Editing a nanobody against a CopG family transcriptional regulator

The target was a CopG family transcriptional regulator from Thioclava, or possibly one domain of it. Its site was almost entirely helical, a largely nonpolar surface interspersed with polar and charged residues and ending in a loop at the C-terminus. The binder was a nanobody of 123 residues.

Target sequence: MSVTVTHKRDSVLMRRILEIGEDQIPAQIIAMRREKTLSKLMAEINASVLSDSTEERARAQAALDRLGFL

Starting nanobody: QVQLQESGGGLVQPGGSLRLSCAASGDISSIGSVGWYRQAPGHQRELVAVKFRRGIEYYTESVKGRFTISRDNARKMVYLQMNSLKPEDTAVYYCNALSIYRRGGLYEIDDYWGQGTQVTVSS

Structure prediction before any mutation:
């Protein structure tokens, strides 16, 4: 894979985490565990952590802060 | 790495109680949530209860009011208190821990499972 990879579905799971209410985060994590998508969520977050975009890095930090609800 | 070991399963009559224990070892500081799952013959493993690090608890509907998950961080233990047991609670119960940790500036999640302990509720 190249150093930079752009996907059409980039950050779908991270956006879901950012869009729901904070009180819904535990239920969403339970659902993602059932669906076996937590690893993919972390991959999306990590890609945003490494982004050249300040906005995307801020989105990653916001998602991590919400997961700290765990 | 986290290792989990369950105990406390057994045979009990309907209406009875059991307390399951799960001893955790290894790098437990990375654990974000602890939980109990169960699997009856012919069924998929299902969530019973989960407790998040910040204290929020979730229970599957069929056990609400009867089961209580708890976590003792000092003793590295997770418990499931099961009251008012019913035949449909018969299953192998598994302890689970979900770890979230940082490596090289990035974040990883790992799942850990115990070996399971049998709970049988029968006359």
């Amino acid at each position: 894979m190249s150093v930079t990879v752009t996907h059409k579905r980039d950050s779908v799971l991270m956006r879901r985490i950012l869009e729901i209410g904070e009180d819904q985060i535990p239920a969403q994590i339970i659902a993602m565990r059932r669906e076996k998508t937590l690893s993919k969520l972390m991959a999306e977050i990590n890609a945003s952590v490494l982004s050249d975009s300040t906005e995307e890095r801020a989105r990653a930090q916001a998602a991590l802060d919400r997961l700290g609800f765990l | 790495q986290v290792q989990l070991q369950e105990s406390g399963g057994g045979l009990v009559q309907p209406g009875g109680s059991l307390r399951l224990s799960c001893a955790a070892s290894g790098d437990i500081s990375s654990i974000g949530s602890v939980g109990w799952y169960r699997q009856a013959p012919g069924h998929q493993r299902e969530l019973v209860a989960v407790k998040f690090r910040r204290g929020i608890e979730y229970y599957t509907e069929s056990v609400k009011g009867r089961f209580t998950i708890s976590r003792d961080n000092a003793r590295k233990m997770v418990y499931l208190q099961m009251n008012s047991l019913k035949p449909e609670d018969t299953a192998v119960y598994y302890c689970n821990a979900l770890s979230i940790y940082r490596r090289g500036g990035l974040y990883e999640i790992d799942d850990y499972w115990g070996q399971g302990t049998q709970v049988t509720v029968s006359s």

Residues are numbered sequentially along each chain, not by an antibody scheme. All structures and outcomes here were computed, not measured. Each trial made one edit to the template, meaning the best design so far, and was compared with it.

Trial 1. The edit L98V shortened a CDR3 leucine that only grazed the target's R33 and L38. With valine in the binder, engagement with the target was predicted to be preserved. V98 still brushed R33, and the binder's R53 gained a hydrogen bond to the backbone of target L70. The leucine probably had little contact to lose at this stage. The template was unchanged.

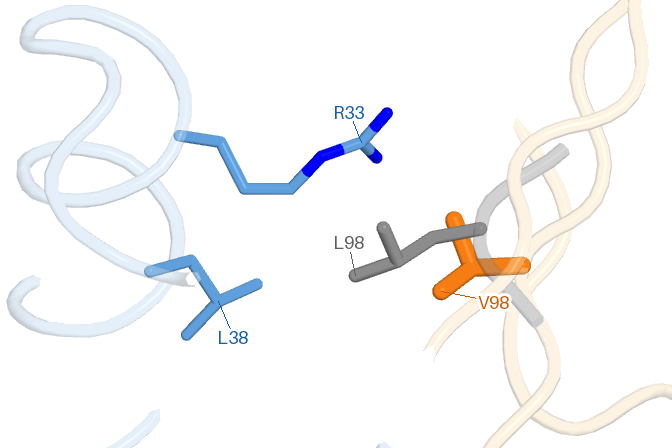
L98V beside target R33 and L38, with the old side chain in gray, the new one in orange and the target's residues in blue. Dashes in these pictures mark polar contacts in a single prediction; the text follows the consensus of the predictions, so the two can differ.

Trial 2. R53K replaced a CDR2 arginine whose backbone was hydrogen-bonded to that of target L70. Following the edit, predicted binding was essentially unaltered. Lysine kept the bond, as suits a contact made through the main chain, and the binder's L98 settled against target R33. The edit was not kept.

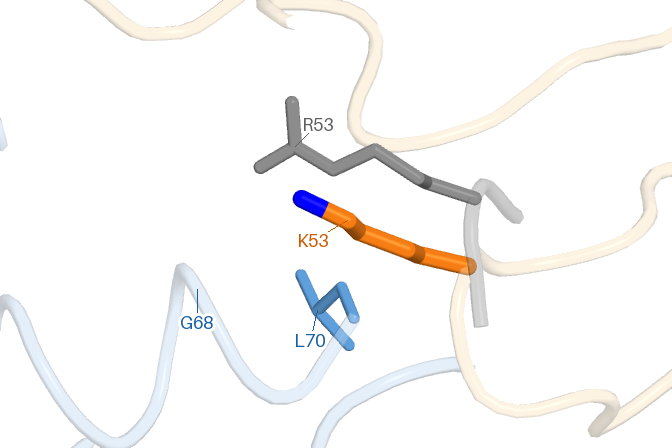
R53K with target G68 and L70.

Trial 3. Y58S exchanged a CDR2 tyrosine, which rested on target I30, for a small polar residue. The predicted affinity improved. S58 hardly reached I30, while the binder's L98 came to lie against target R33. Removing the ring may have let the nanobody seat better, though the contacts do not establish this. The variant became the template.

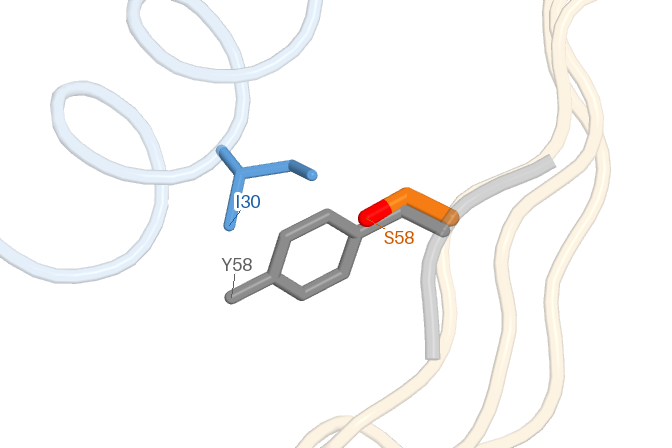
Y58S with target I30.

Trial 4. Y107G removed a CDR3 side chain that lay against target V49 and L64, at a position whose backbone bonded to target N46. Modelled binding after the edit was stronger. Glycine kept the backbone bond. The binder's R102 gained hydrogen bonds to the side chain and backbone of target Q61, and its R54 met target L70. Less bulk or more flexibility probably let CDR3 fit the helix more closely. G107 was carried forward.

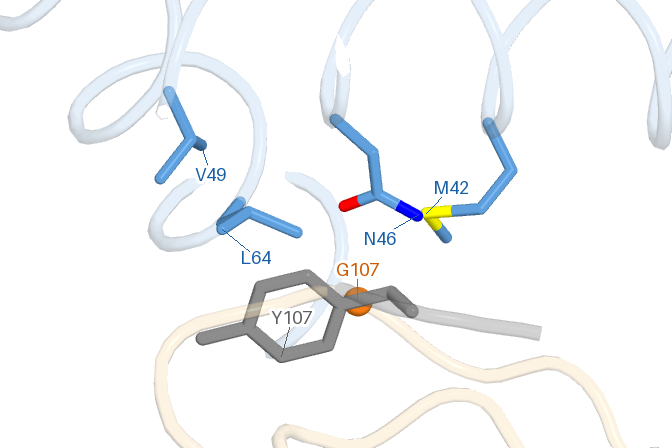
Y107G with target M42, N46, V49 and L64.

Trial 5. R102L replaced the CDR3 arginine that bonded to target Q61, leaned on L64 and formed a salt bridge with D65. With leucine there, engagement was predicted to be severely impaired. L102 retained only the L64 contact, and a new contact between binder I100 and target M42 did not compensate. The lost charge and hydrogen bonds were the likely cause. The template kept R102.

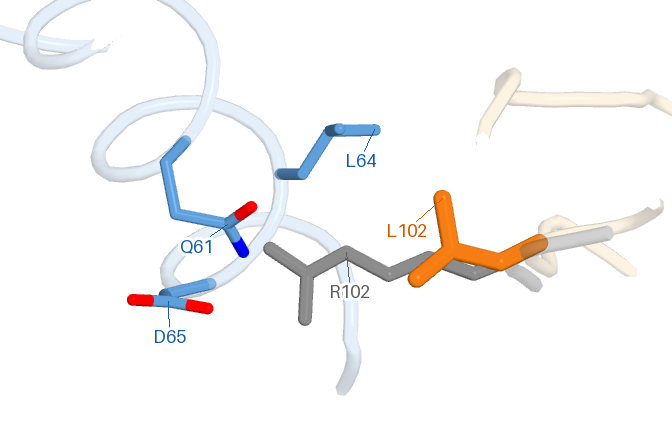
R102L with target Q61, L64 and D65.

Trial 6. N96W put tryptophan in place of a CDR3 asparagine that was hydrogen-bonded to target R33. Following the edit, predicted binding was greatly reduced. The variant could not be placed reliably on the target, so its contacts were unknown. The large ring may have crowded the polar groups around R33. The edit was discarded.

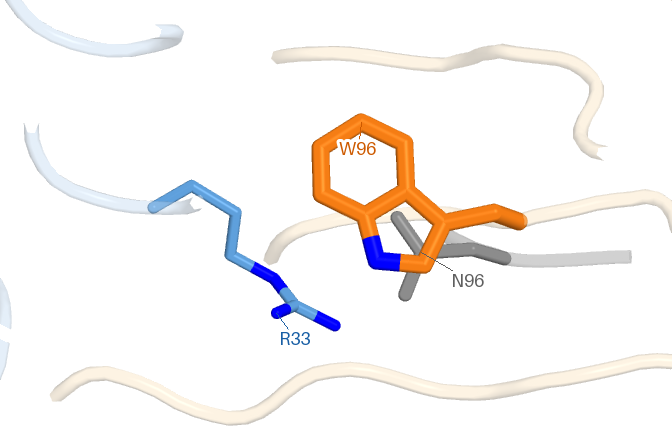
N96W with target R33.

Trial 7. I109F introduced an aromatic ring where a CDR3 isoleucine nestled against target L38 and M42. The computed affinity was badly compromised, and no dependable model of the complex emerged. Since both side chains are nonpolar, size or shape was the likelier problem. I109 stayed.

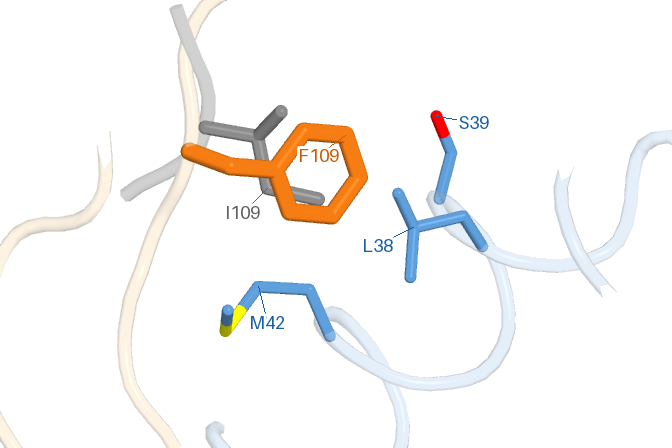
I109F laid onto the template's pose, with target L38, S39 and M42.

Trial 8. R54K changed a CDR2 arginine that bonded to the backbone of target F69 and lay along F69 and L70. Modelled binding after the edit was about the same. Lysine reproduced these contacts, presumably because it too has a hydrogen-bond donor on a long carbon chain. The template retained arginine.

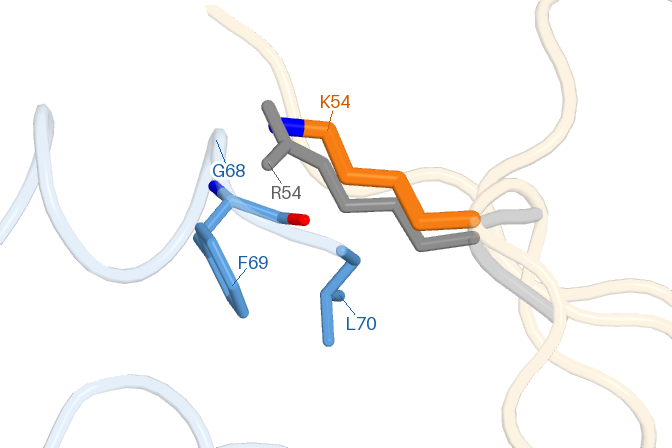
R54K with target G68, F69 and L70.

Trial 9. F52L replaced a CDR2 phenylalanine that covered target P26, I29, I30 and L70. With leucine in its place, engagement was predicted to be much weaker, and the binding arrangement became uncertain. The broad, flat ring apparently fitted this nonpolar patch in a way that leucine could not. The edit was dropped.

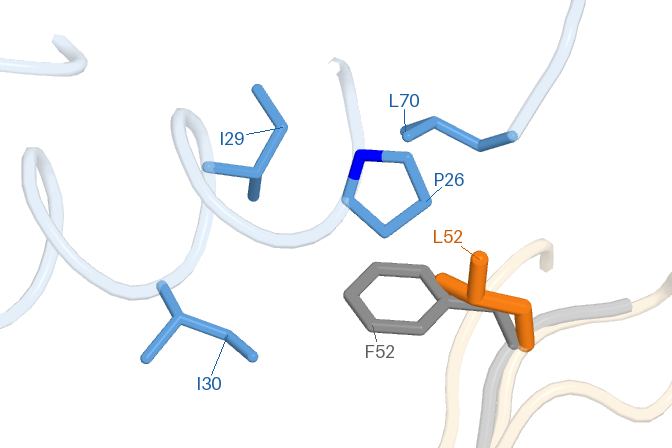
F52L laid onto the template's pose, with target P26, I29, I30 and L70.

Trial 10. G107M added a side chain to the CDR3 glycine whose backbone bonded to target N46. Following the edit, predicted binding fell sharply. Methionine kept that bond and reached target M42 and L64. However, binder I100 lost target L67 and L70, and binder R102 lost its bond to the Q61 backbone. As with tyrosine, bulk here seemed to gain local contacts at the expense of the rest of the loop. Glycine remained.

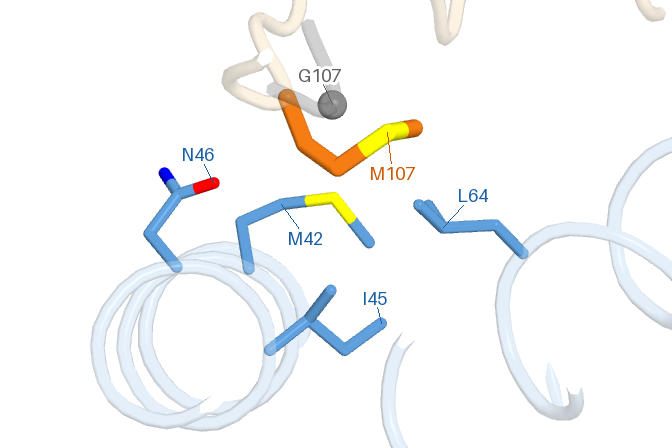
G107M with target M42, I45, N46 and L64.

Trial 11. F52K substituted lysine for the ring that spanned target P26, I29, I30 and L70. The predicted affinity was heavily compromised, and the modelling gave no trustworthy complex. Besides lacking the ring, lysine would bring a charge to a nonpolar patch, which is usually costly. The template was unchanged.

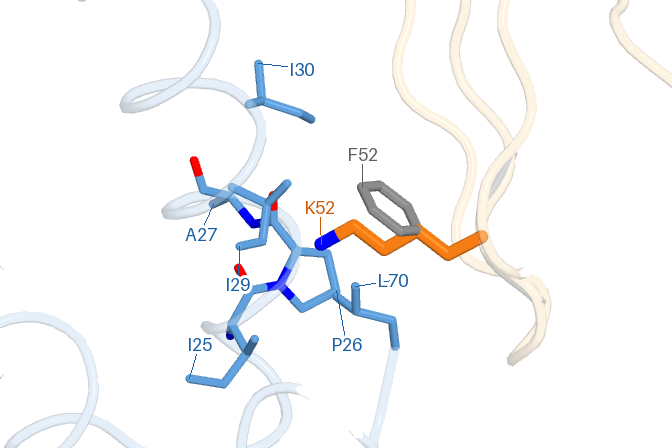
F52K laid onto the template's pose, with target I25, P26, A27, I29, I30 and L70.

Trial 12. N96S shortened the asparagine bonded to target R33. Modelled binding after the edit was far weaker. Serine still bonded to R33, but binder L98 lost its contact with that residue, and binder R102 lost its bonds to target Q61. Given that tryptophan also fared badly, the particular length and shape of asparagine may have helped position CDR3. N96 was retained.

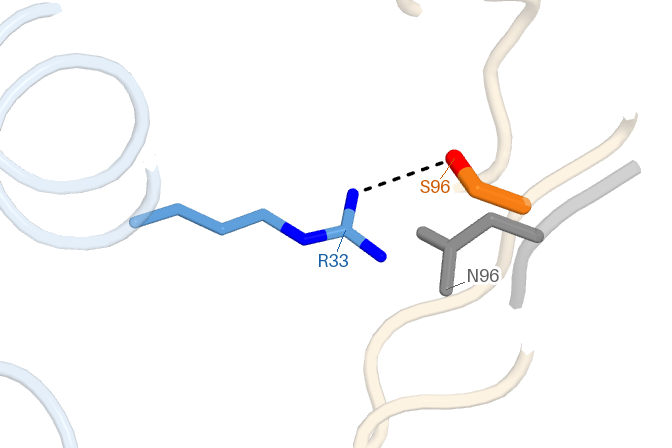
N96S with target R33.

Trial 13. L106A trimmed a CDR3 leucine that sat against target N46, V49 and L50. With alanine in the binder, engagement was predicted to be impaired. A106 made only glancing contact with target N46 and L64, so the loss probably came from uncovering the nonpolar V49 and L50. The edit was not adopted.

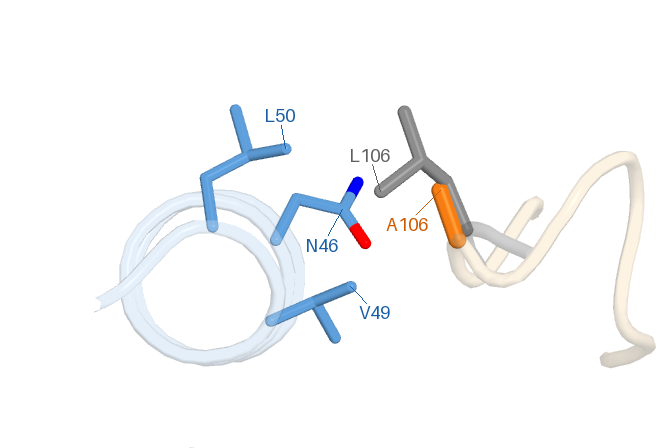
L106A with target N46, V49 and L50.

Trial 14. R54V placed valine at the position that bonded to the target's F69 backbone and touched F69 and L70. Following the edit, predicted binding was reduced. Valine still touched both residues, but its side chain has no donor, and the hydrogen bond disappeared. That probably accounted for the difference from arginine and lysine. R54 stayed.

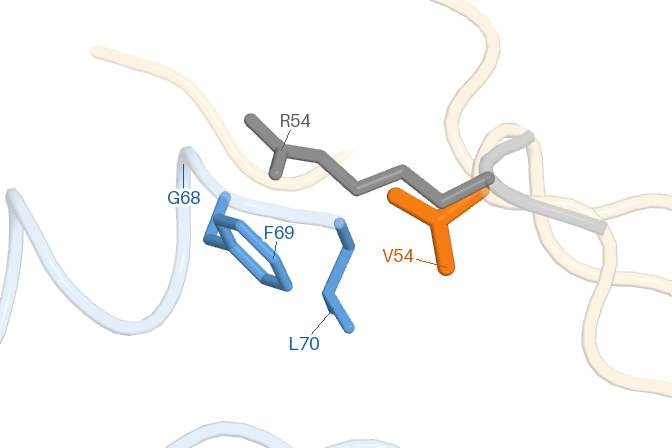
R54V with target G68, F69 and L70.

Trial 15. R54H tested histidine in place of the same arginine, which held target F69 and L70. The computed affinity was virtually unaltered. Histidine kept those contacts and the bond to the F69 backbone, while binder R53 gained contact with target L70 and a bond to its backbone. Because histidine is often neutral, hydrogen bonding seemed to matter more here than charge. The template stood.

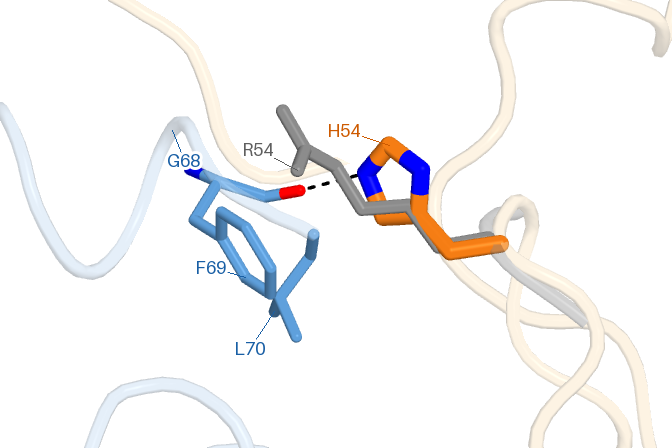
R54H with target G68, F69 and L70.

Trial 16. L98Q made a polar residue of the CDR3 leucine, which by now pressed against target R33 and L38. Modelled binding after the edit was much reduced, and the variant's position on the target was unresolved. Valine had been tolerated in the starting design, which suggested that the position needed nonpolar character more than leucine itself. The edit was discarded.

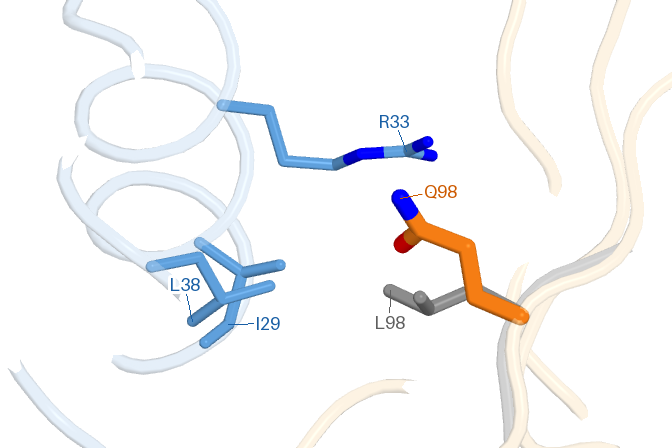
L98Q laid onto the template's pose, with target I29, R33 and L38.

Trial 17. G32S added a small side chain to a CDR1 glycine that scarcely reached target L70. With serine in the binder, engagement was predicted to be enhanced. S32 made close contact with L70, while binder I100 lost its own contact there. Serine may have filled a small gap beside the target's terminal residue. This variant became the template.

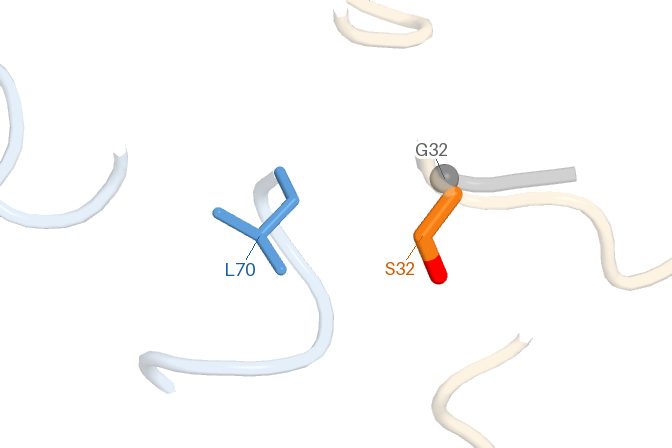
G32S with target L70.

Trial 18. R102Y replaced the arginine that bonded to the target's Q61 backbone, touched L64 and paired with D65. Following the edit, predicted binding dropped steeply. Like leucine, tyrosine kept only the L64 contact. Its hydroxyl did not take over the polar interactions, which again pointed to a need for a long, positively charged side chain. R102 was kept.

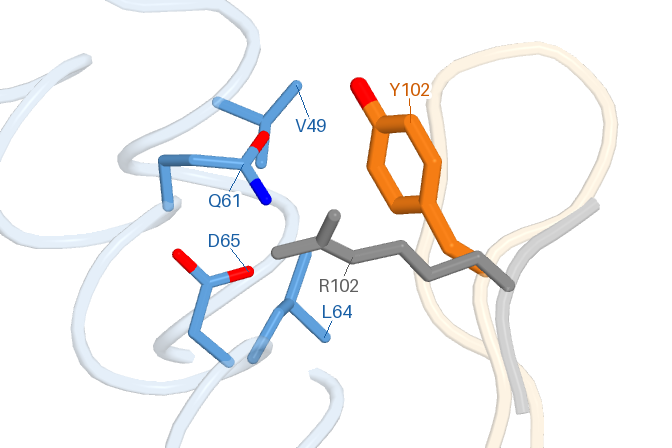
R102Y with target V49, Q61, L64 and D65.

Trial 19. F52V put a short, branched residue in place of the ring over target P26, I29, I30 and L70. The predicted affinity was compromised. Valine reached P26 and L70 but lost I29 and I30, which probably explained the decline. The contacts did not show why it cost less than leucine had on the earlier template. F52 was retained.

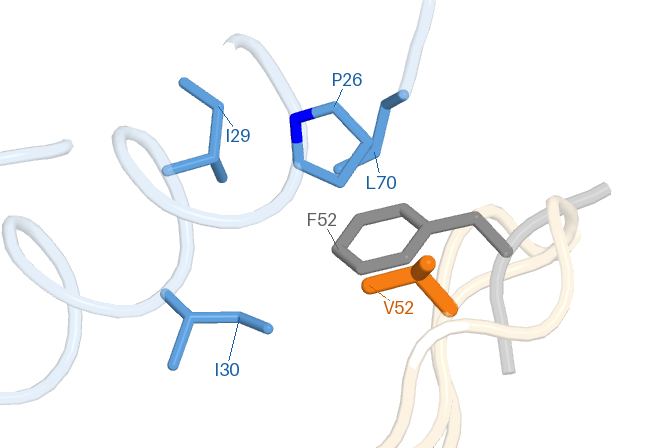
F52V with target P26, I29, I30 and L70.

The best design overall came from trial 17 and carried Y58S, Y107G and G32S. It was predicted to bind far better than the starting nanobody, and its interface was modelled with confidence.

Final nanobody: QVQLQESGGGLVQPGGSLRLSCAASGDISSISSVGWYRQAPGHQRELVAVKFRRGIESYTESVKGRFTISRDNARKMVYLQMNSLKPEDTAVYYCNALSIYRRGGLGEIDDYWGQGTQVTVSS

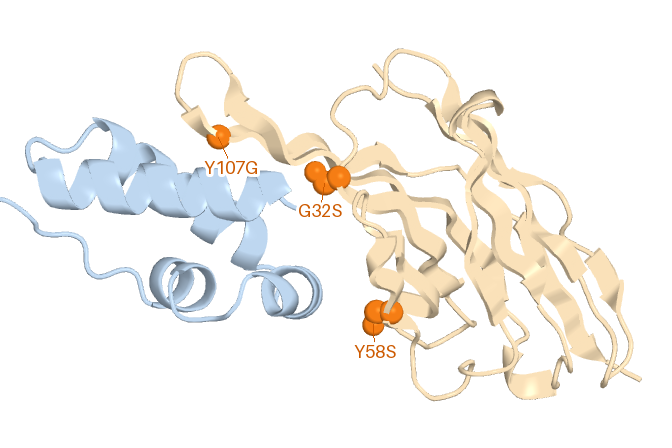
The whole final complex, with the target in pale blue, the binder in pale orange and the side chains that differ from the start as orange spheres.

Against this target, the predictions favored nonpolar side chains of well-matched size: the binder's F52 over target P26, I29, I30 and L70, its I109 against L38 and M42, and its L106 against V49 and L50. Binder position 98, beside target R33 and L38, also appeared to need a nonpolar residue.

Among polar contacts, they favored arginine at binder position 102, facing target Q61 and D65, and asparagine at 96, facing target R33. The binder's Y37 and D111 also engaged R33 but were never varied. Position 54 suited a donor for the target's F69 backbone, whether arginine, lysine or histidine.

Small residues were preferred elsewhere in the binder: serine at 32 beside target L70, serine at 58 near I30, and glycine at 107, whose backbone bonded to N46. The changes to avoid, by these predictions, were adding bulk at 96, 107 or 109, shortening 96 or 106, making 98 polar, and giving up the ring at 52, the donor at 54 or the charge at 102.